# Fitting a nanobody to kynurenine formamidase

This site on kynurenine formamidase poses a mixed chemical problem. Loops rich in glycine, alanine and proline lie beside helices bearing both acidic and basic side chains, and a binder must make up for the water it displaces from each polar group it covers. Here the binder is a nanobody, with binding loops CDR1, CDR2 and CDR3. All structures and binding changes below are computational predictions, not experimental observations.

Target sequence: MKVYDVSVPLRADMPTYAGEPGPQLDFPSRLSRGDAFTISTLSLGSHTGTHVDAPSHFLDGAPGVDNLPLDALVGPAYVAEFGGDTHITAADLDSMAIPGDCQRVLFKTRNGRFWDDSAFHTDFIALAPDAARSLADRGIRLVGIDYLSIEQFQASPHEVHETLLAGGVVILEGLDLRRVASGGYFLVCAPLNVVGAEGAPARTFLIDQNP

Starting nanobody: QVQLQESGGGLVQPGSSLRLSCAASGFFSDYGSMHWVRQAPGKGPEWVSIIFPDYDYTNYATSVKGRFSISRDNPSKTLYLQMNSLRPEDSAVYYCARDLAIRRSGGGEILRIRYRGQGTQVTVSS

Numbering runs sequentially along each chain, with no antibody scheme. Each mutant is made from and compared with the current lead, the best design so far.

## Y31Q/D99H

Y31Q in CDR1 and D99H in CDR3 together come out ahead in the prediction, and both are kept. Binder Y31 hydrogen-bonds to target Q103 and lies against G139 and R141. Glutamine still touches G139 but bonds to the target backbone at I140, G167 and G168, a role that suits an amide able to both donate and accept hydrogen bonds.

Binder D99 only grazes target A166, whereas histidine rests against A166 and G167. Elsewhere, binder Y55 gains contact with target N67, and binder R103 loses its salt bridge to target E162. Neither substitution can be credited alone.

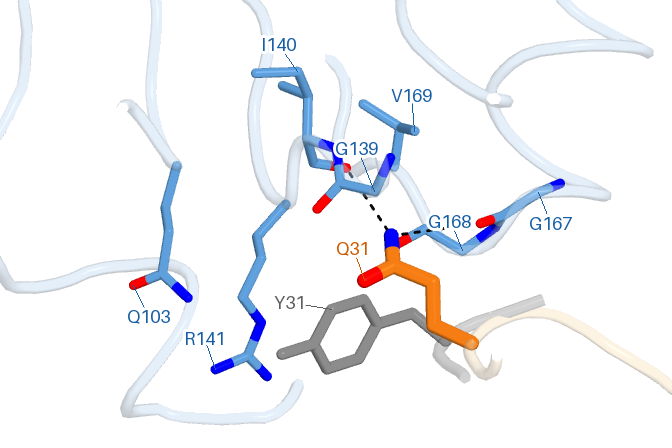
Y31Q near target Q103, G139, I140, R141, G167 and G168, with the old side chain gray, the new one orange and target residues blue. Only one of the repeated predictions is pictured each time, with dashes for its possible hydrogen bonds; the text follows the consensus of the predictions, so the two can differ.

## F52W

F52W, in CDR2, comes out far behind in the prediction. The lead's phenylalanine sits against target P55, P63 and G168, a good setting for a flat, nonpolar ring. The mutant cannot be placed reliably, so its contacts offer no explanation, although tryptophan's larger ring may fit less well.

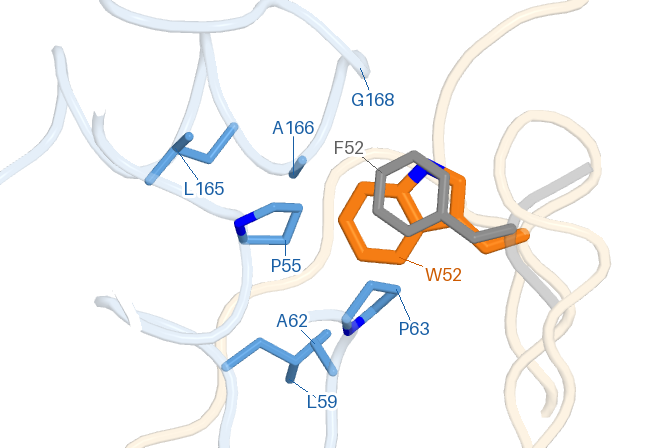
F52W among target P55, L59, A62, P63, L165, A166 and G168.

## G32D/Y57V

Pairing G32D in CDR1 with Y57V in CDR2 puts the mutant far behind in the prediction. In the lead, binder G32 skims target A166, G167 and G168, while binder Y57 covers target A62 and P63 and hydrogen-bonds to the G61 backbone. No dependable binding geometry emerges for the mutant. Aspartate adds bulk and charge, and valine lacks tyrosine's ring and hydroxyl, so either could be responsible.

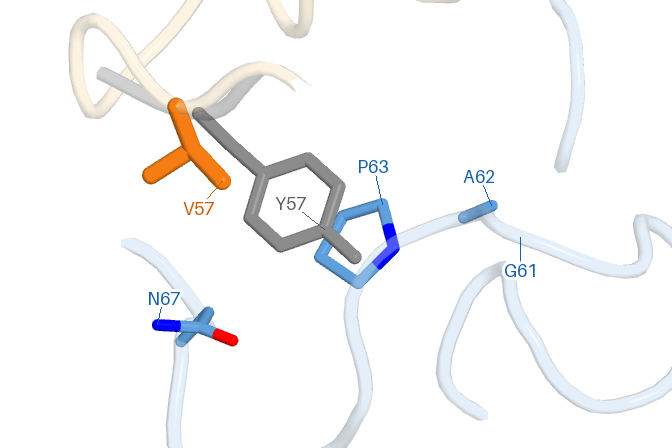
Y57V laid onto the lead's pose, beside target G61, A62, P63 and N67.

## G32S

G32S on its own comes out far behind in the prediction. The model finds no convincing placement, even though serine is a small addition. Glycine may be needed to let CDR1 approach target A166 through G168, or to adopt a backbone shape that other residues disfavor. Either reading also fits the aspartate mutant.

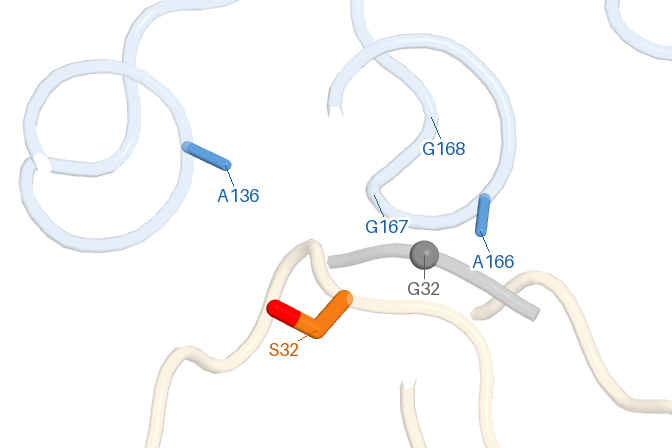
G32S beside target A136, A166, G167 and G168.

## F28T

With F28T in CDR1, the mutant comes out ahead in the prediction and becomes the current lead. Phenylalanine has no consistent partner, whereas threonine hydrogen-bonds to the backbone of target D137, in a helix. Binder Y115 also gains a hydrogen bond to D137, while binder R104 loses its close packing against target D60. The new polar contacts plausibly outweigh that loss.

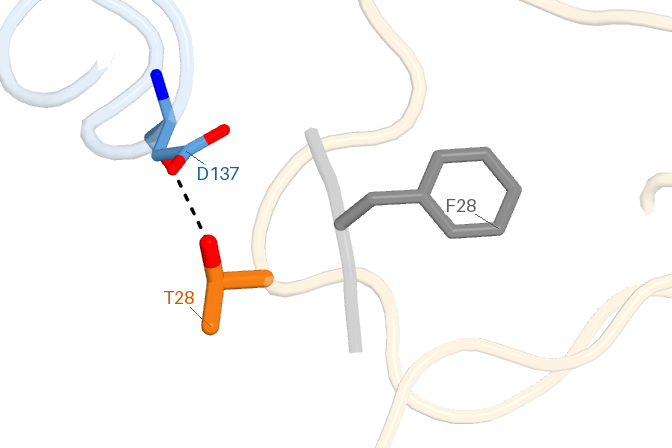
F28T next to target D137.

## Y57M

Y57M comes out behind in the prediction. Methionine preserves the nonpolar contact with target A62 and P63 but drops tyrosine's hydrogen bond to the G61 backbone. Binder N59 also loses its bond to that backbone, and binder I50 parts from target A62. Covering this loop with a greasy side chain appears to be only part of tyrosine's job.

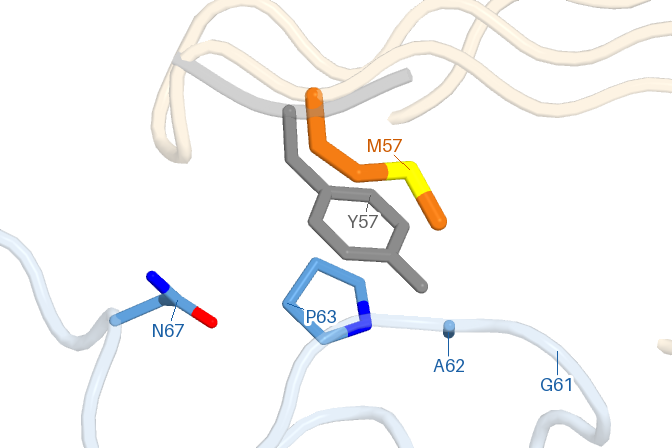
Y57M with target G61, A62, P63 and N67.

## R112S

The CDR3 substitution R112S leaves the mutant behind in the prediction. Arginine reaches target P157 and forms a salt bridge with E162, while the short serine makes no lasting contact. Binder R103 takes up a salt bridge to target E162, apparently without making up the difference.

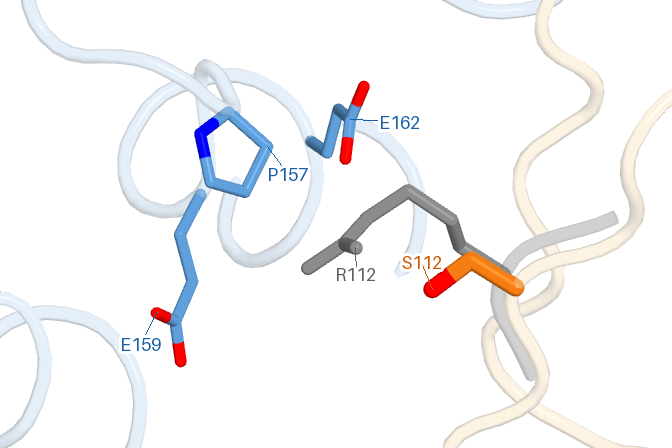
R112S near target P157, E159 and E162.

## R104H

R104H, in CDR3, comes out about level in the prediction, and the lead keeps arginine. The salt bridge to target D60 gives way to a hydrogen bond and close contact with the same residue. This suggests that a polar partner can serve here without a full positive charge.

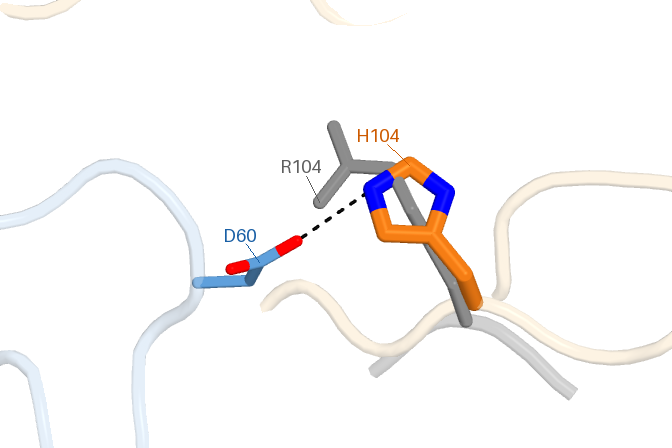
R104H beside target D60.

## Y57M/Y115R

Combining Y57M with Y115R in CDR3 sends the mutant far behind in the prediction. In the lead, these tyrosines hydrogen-bond to the target's G61 backbone and to D137, respectively. The mutant has no trustworthy pose to compare. Because Y57M alone costs less on the same lead, Y115R seems to add damage, perhaps by disturbing the contact with target D137 despite offering an opposite charge.

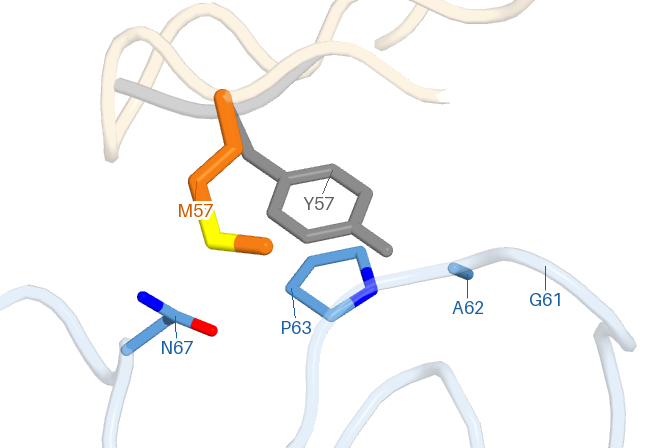
Y57M laid onto the lead's pose, near target G61, A62, P63 and N67.

## L100A/I102V

The CDR3 pair L100A/I102V comes out ahead in the prediction, and both substitutions carry forward. Binder residue 100 only brushes target L59 and A166, before and after. At binder position 102, valine gives up isoleucine's packing against target D60 but retains the backbone-to-backbone hydrogen bond.

Binder T28 loses its bond to target D137, and binder I50 and R112 lose contact with target A62 and P157, respectively. These losses do not explain the gain, and the separate effects of the substitutions are unknown.

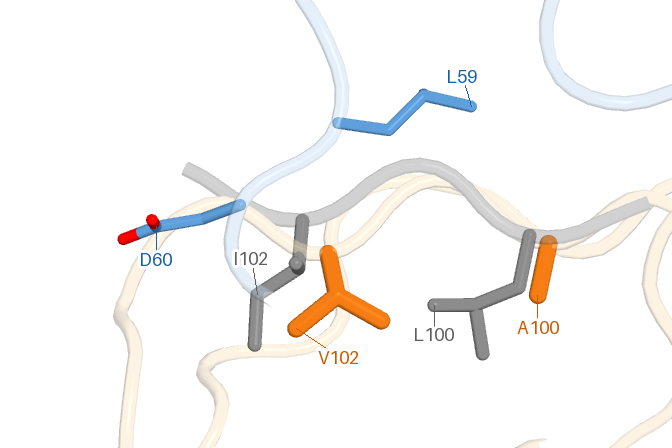
L100A and I102V with target L59 and D60.

## Y55S/Y57V

Y55S/Y57V, both in CDR2, comes out far behind in the prediction. The lead's Y55 spreads across target P55, P63, N67, L68 and P69, and its Y57 lies along target G61 through P63. With both rings removed, the model cannot settle on a binding mode. Losing broad aromatic contact with the prolines is a likely cause, though neither substitution is tested alone.

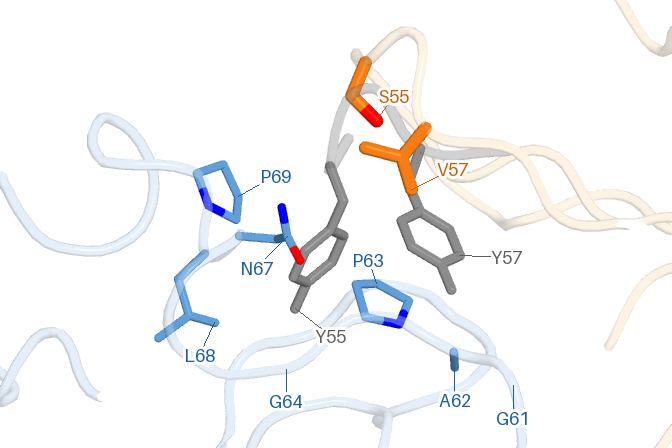
Y55S and Y57V laid onto the lead's pose, among target G61, A62, P63, N67, L68 and P69.

## D54Y/R114W

A mutant carrying D54Y in CDR2 and R114W in CDR3 comes out behind in the prediction. Binder residue 54 stays at the fringe, near target P69. Binder R114 lies against target T163 and the like-charged R133, but also forms a salt bridge with D137. Tryptophan removes both the repulsion and the bridge, and makes only glancing contact.

Binder Y115 also loses its bond to target D137, and binder Y55 leaves target N67. New contacts from binder T28, Q31 and F52 apparently do not compensate. The lost salt bridge is a plausible cause, but D54Y may contribute.

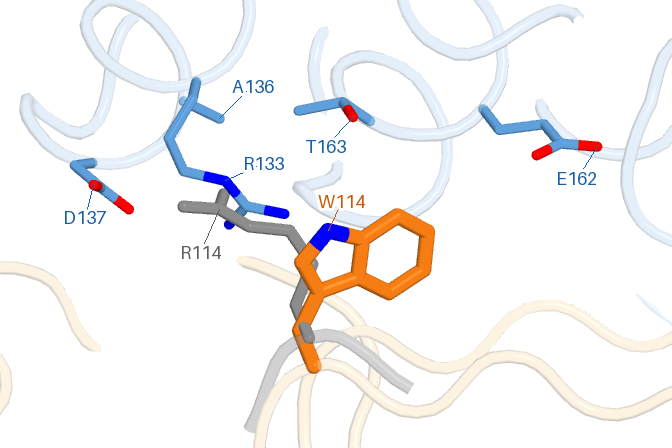
R114W among target R133, A136, D137, E162 and T163.

## F52W on the L100A/I102V lead

On this lead, F52W comes out behind in the prediction. This time the tryptophan can be placed. It keeps target P55, P63 and A166 and adds L59, A62 and L165, but both it and binder Q31 lose contact with target G168. Touching more of the target does not guarantee a better fit.

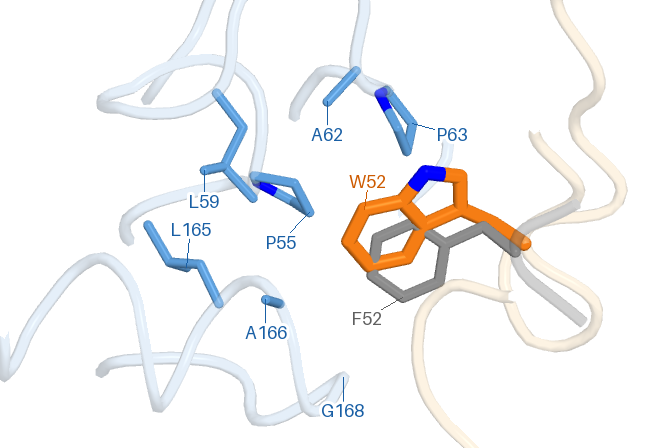
F52W surrounded by target P55, L59, A62, P63, L165, A166 and G168.

## E109R

The CDR3 charge reversal E109R comes out ahead in the prediction and joins the lead. Glutamate has no stable contact, whereas arginine forms a salt bridge with target D60, and binder R112 settles against target E162. A long, positive side chain probably suits this acidic neighborhood better than another carboxylate.

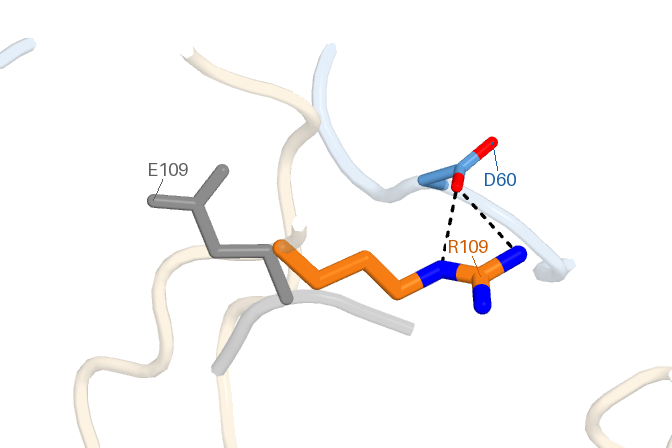
E109R near target D60.

## F52W on the E109R lead

With E109R in place, F52W comes out behind in the prediction, so phenylalanine stays. Tryptophan holds target P55 and P63 and reaches L59, L165 and A166, but again gives up G168. Binder R112 also loses its packing against target E162. The larger ring may shift how the nanobody sits.

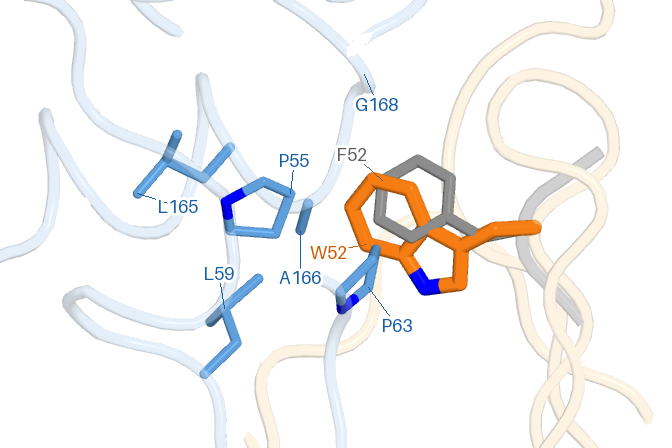
F52W with target P55, L59, P63, L165, A166 and G168.

## The resulting design

The best design carries F28T/Y31Q/D99H/L100A/I102V/E109R. It comes out far ahead of the starting nanobody in the prediction, with moderate confidence in its modelled interface.

Final sequence: QVQLQESGGGLVQPGSSLRLSCAASGFTSDQGSMHWVRQAPGKGPEWVSIIFPDYDYTNYATSVKGRFSISRDNPSKTLYLQMNSLRPEDSAVYYCARHAAVRRSGGGRILRIRYRGQGTQVTVSS

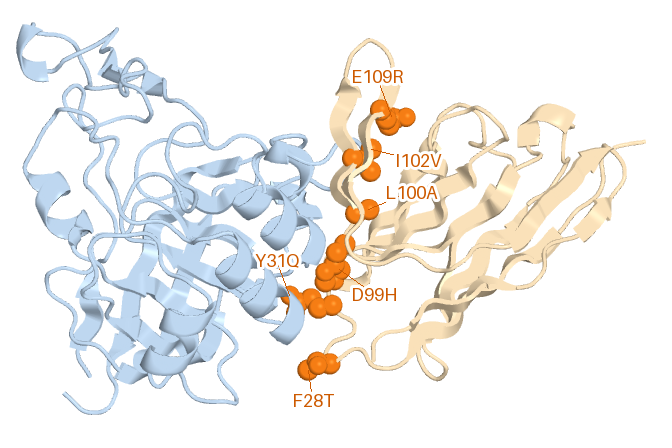
The whole complex, with the target pale blue, the binder pale orange and side chains that differ from the start as orange spheres.

## What this target wants from a binder

The predictions favor aromatic rings against the target's proline-bearing loops: phenylalanine at binder position 52 and tyrosines at 55 and 57, with the last also bonding to the target's G61 backbone. Around target A166 through G168, they favor glycine at binder position 32, flanked by Q31 and S33, which hydrogen-bond to the target backbone. Binder Q31 and H99 are supported only as a pair, as are the smaller A100 and V102.

For the acidic residues, the favored design uses arginine: binder R104 and R109 for target D60, R112 for target E162, and R114 for target D137, which binder Y115 also hydrogen-bonds. Histidine does about as well at binder position 104. Threonine is preferred to phenylalanine at 28, although its hydrogen bond does not persist.

In the binder, the predictions argue against adding a side chain at 32, enlarging 52 to tryptophan, placing methionine at 57 or shortening 112 to serine. They also disfavor the tested pairs that replace Y55, R114 or Y115.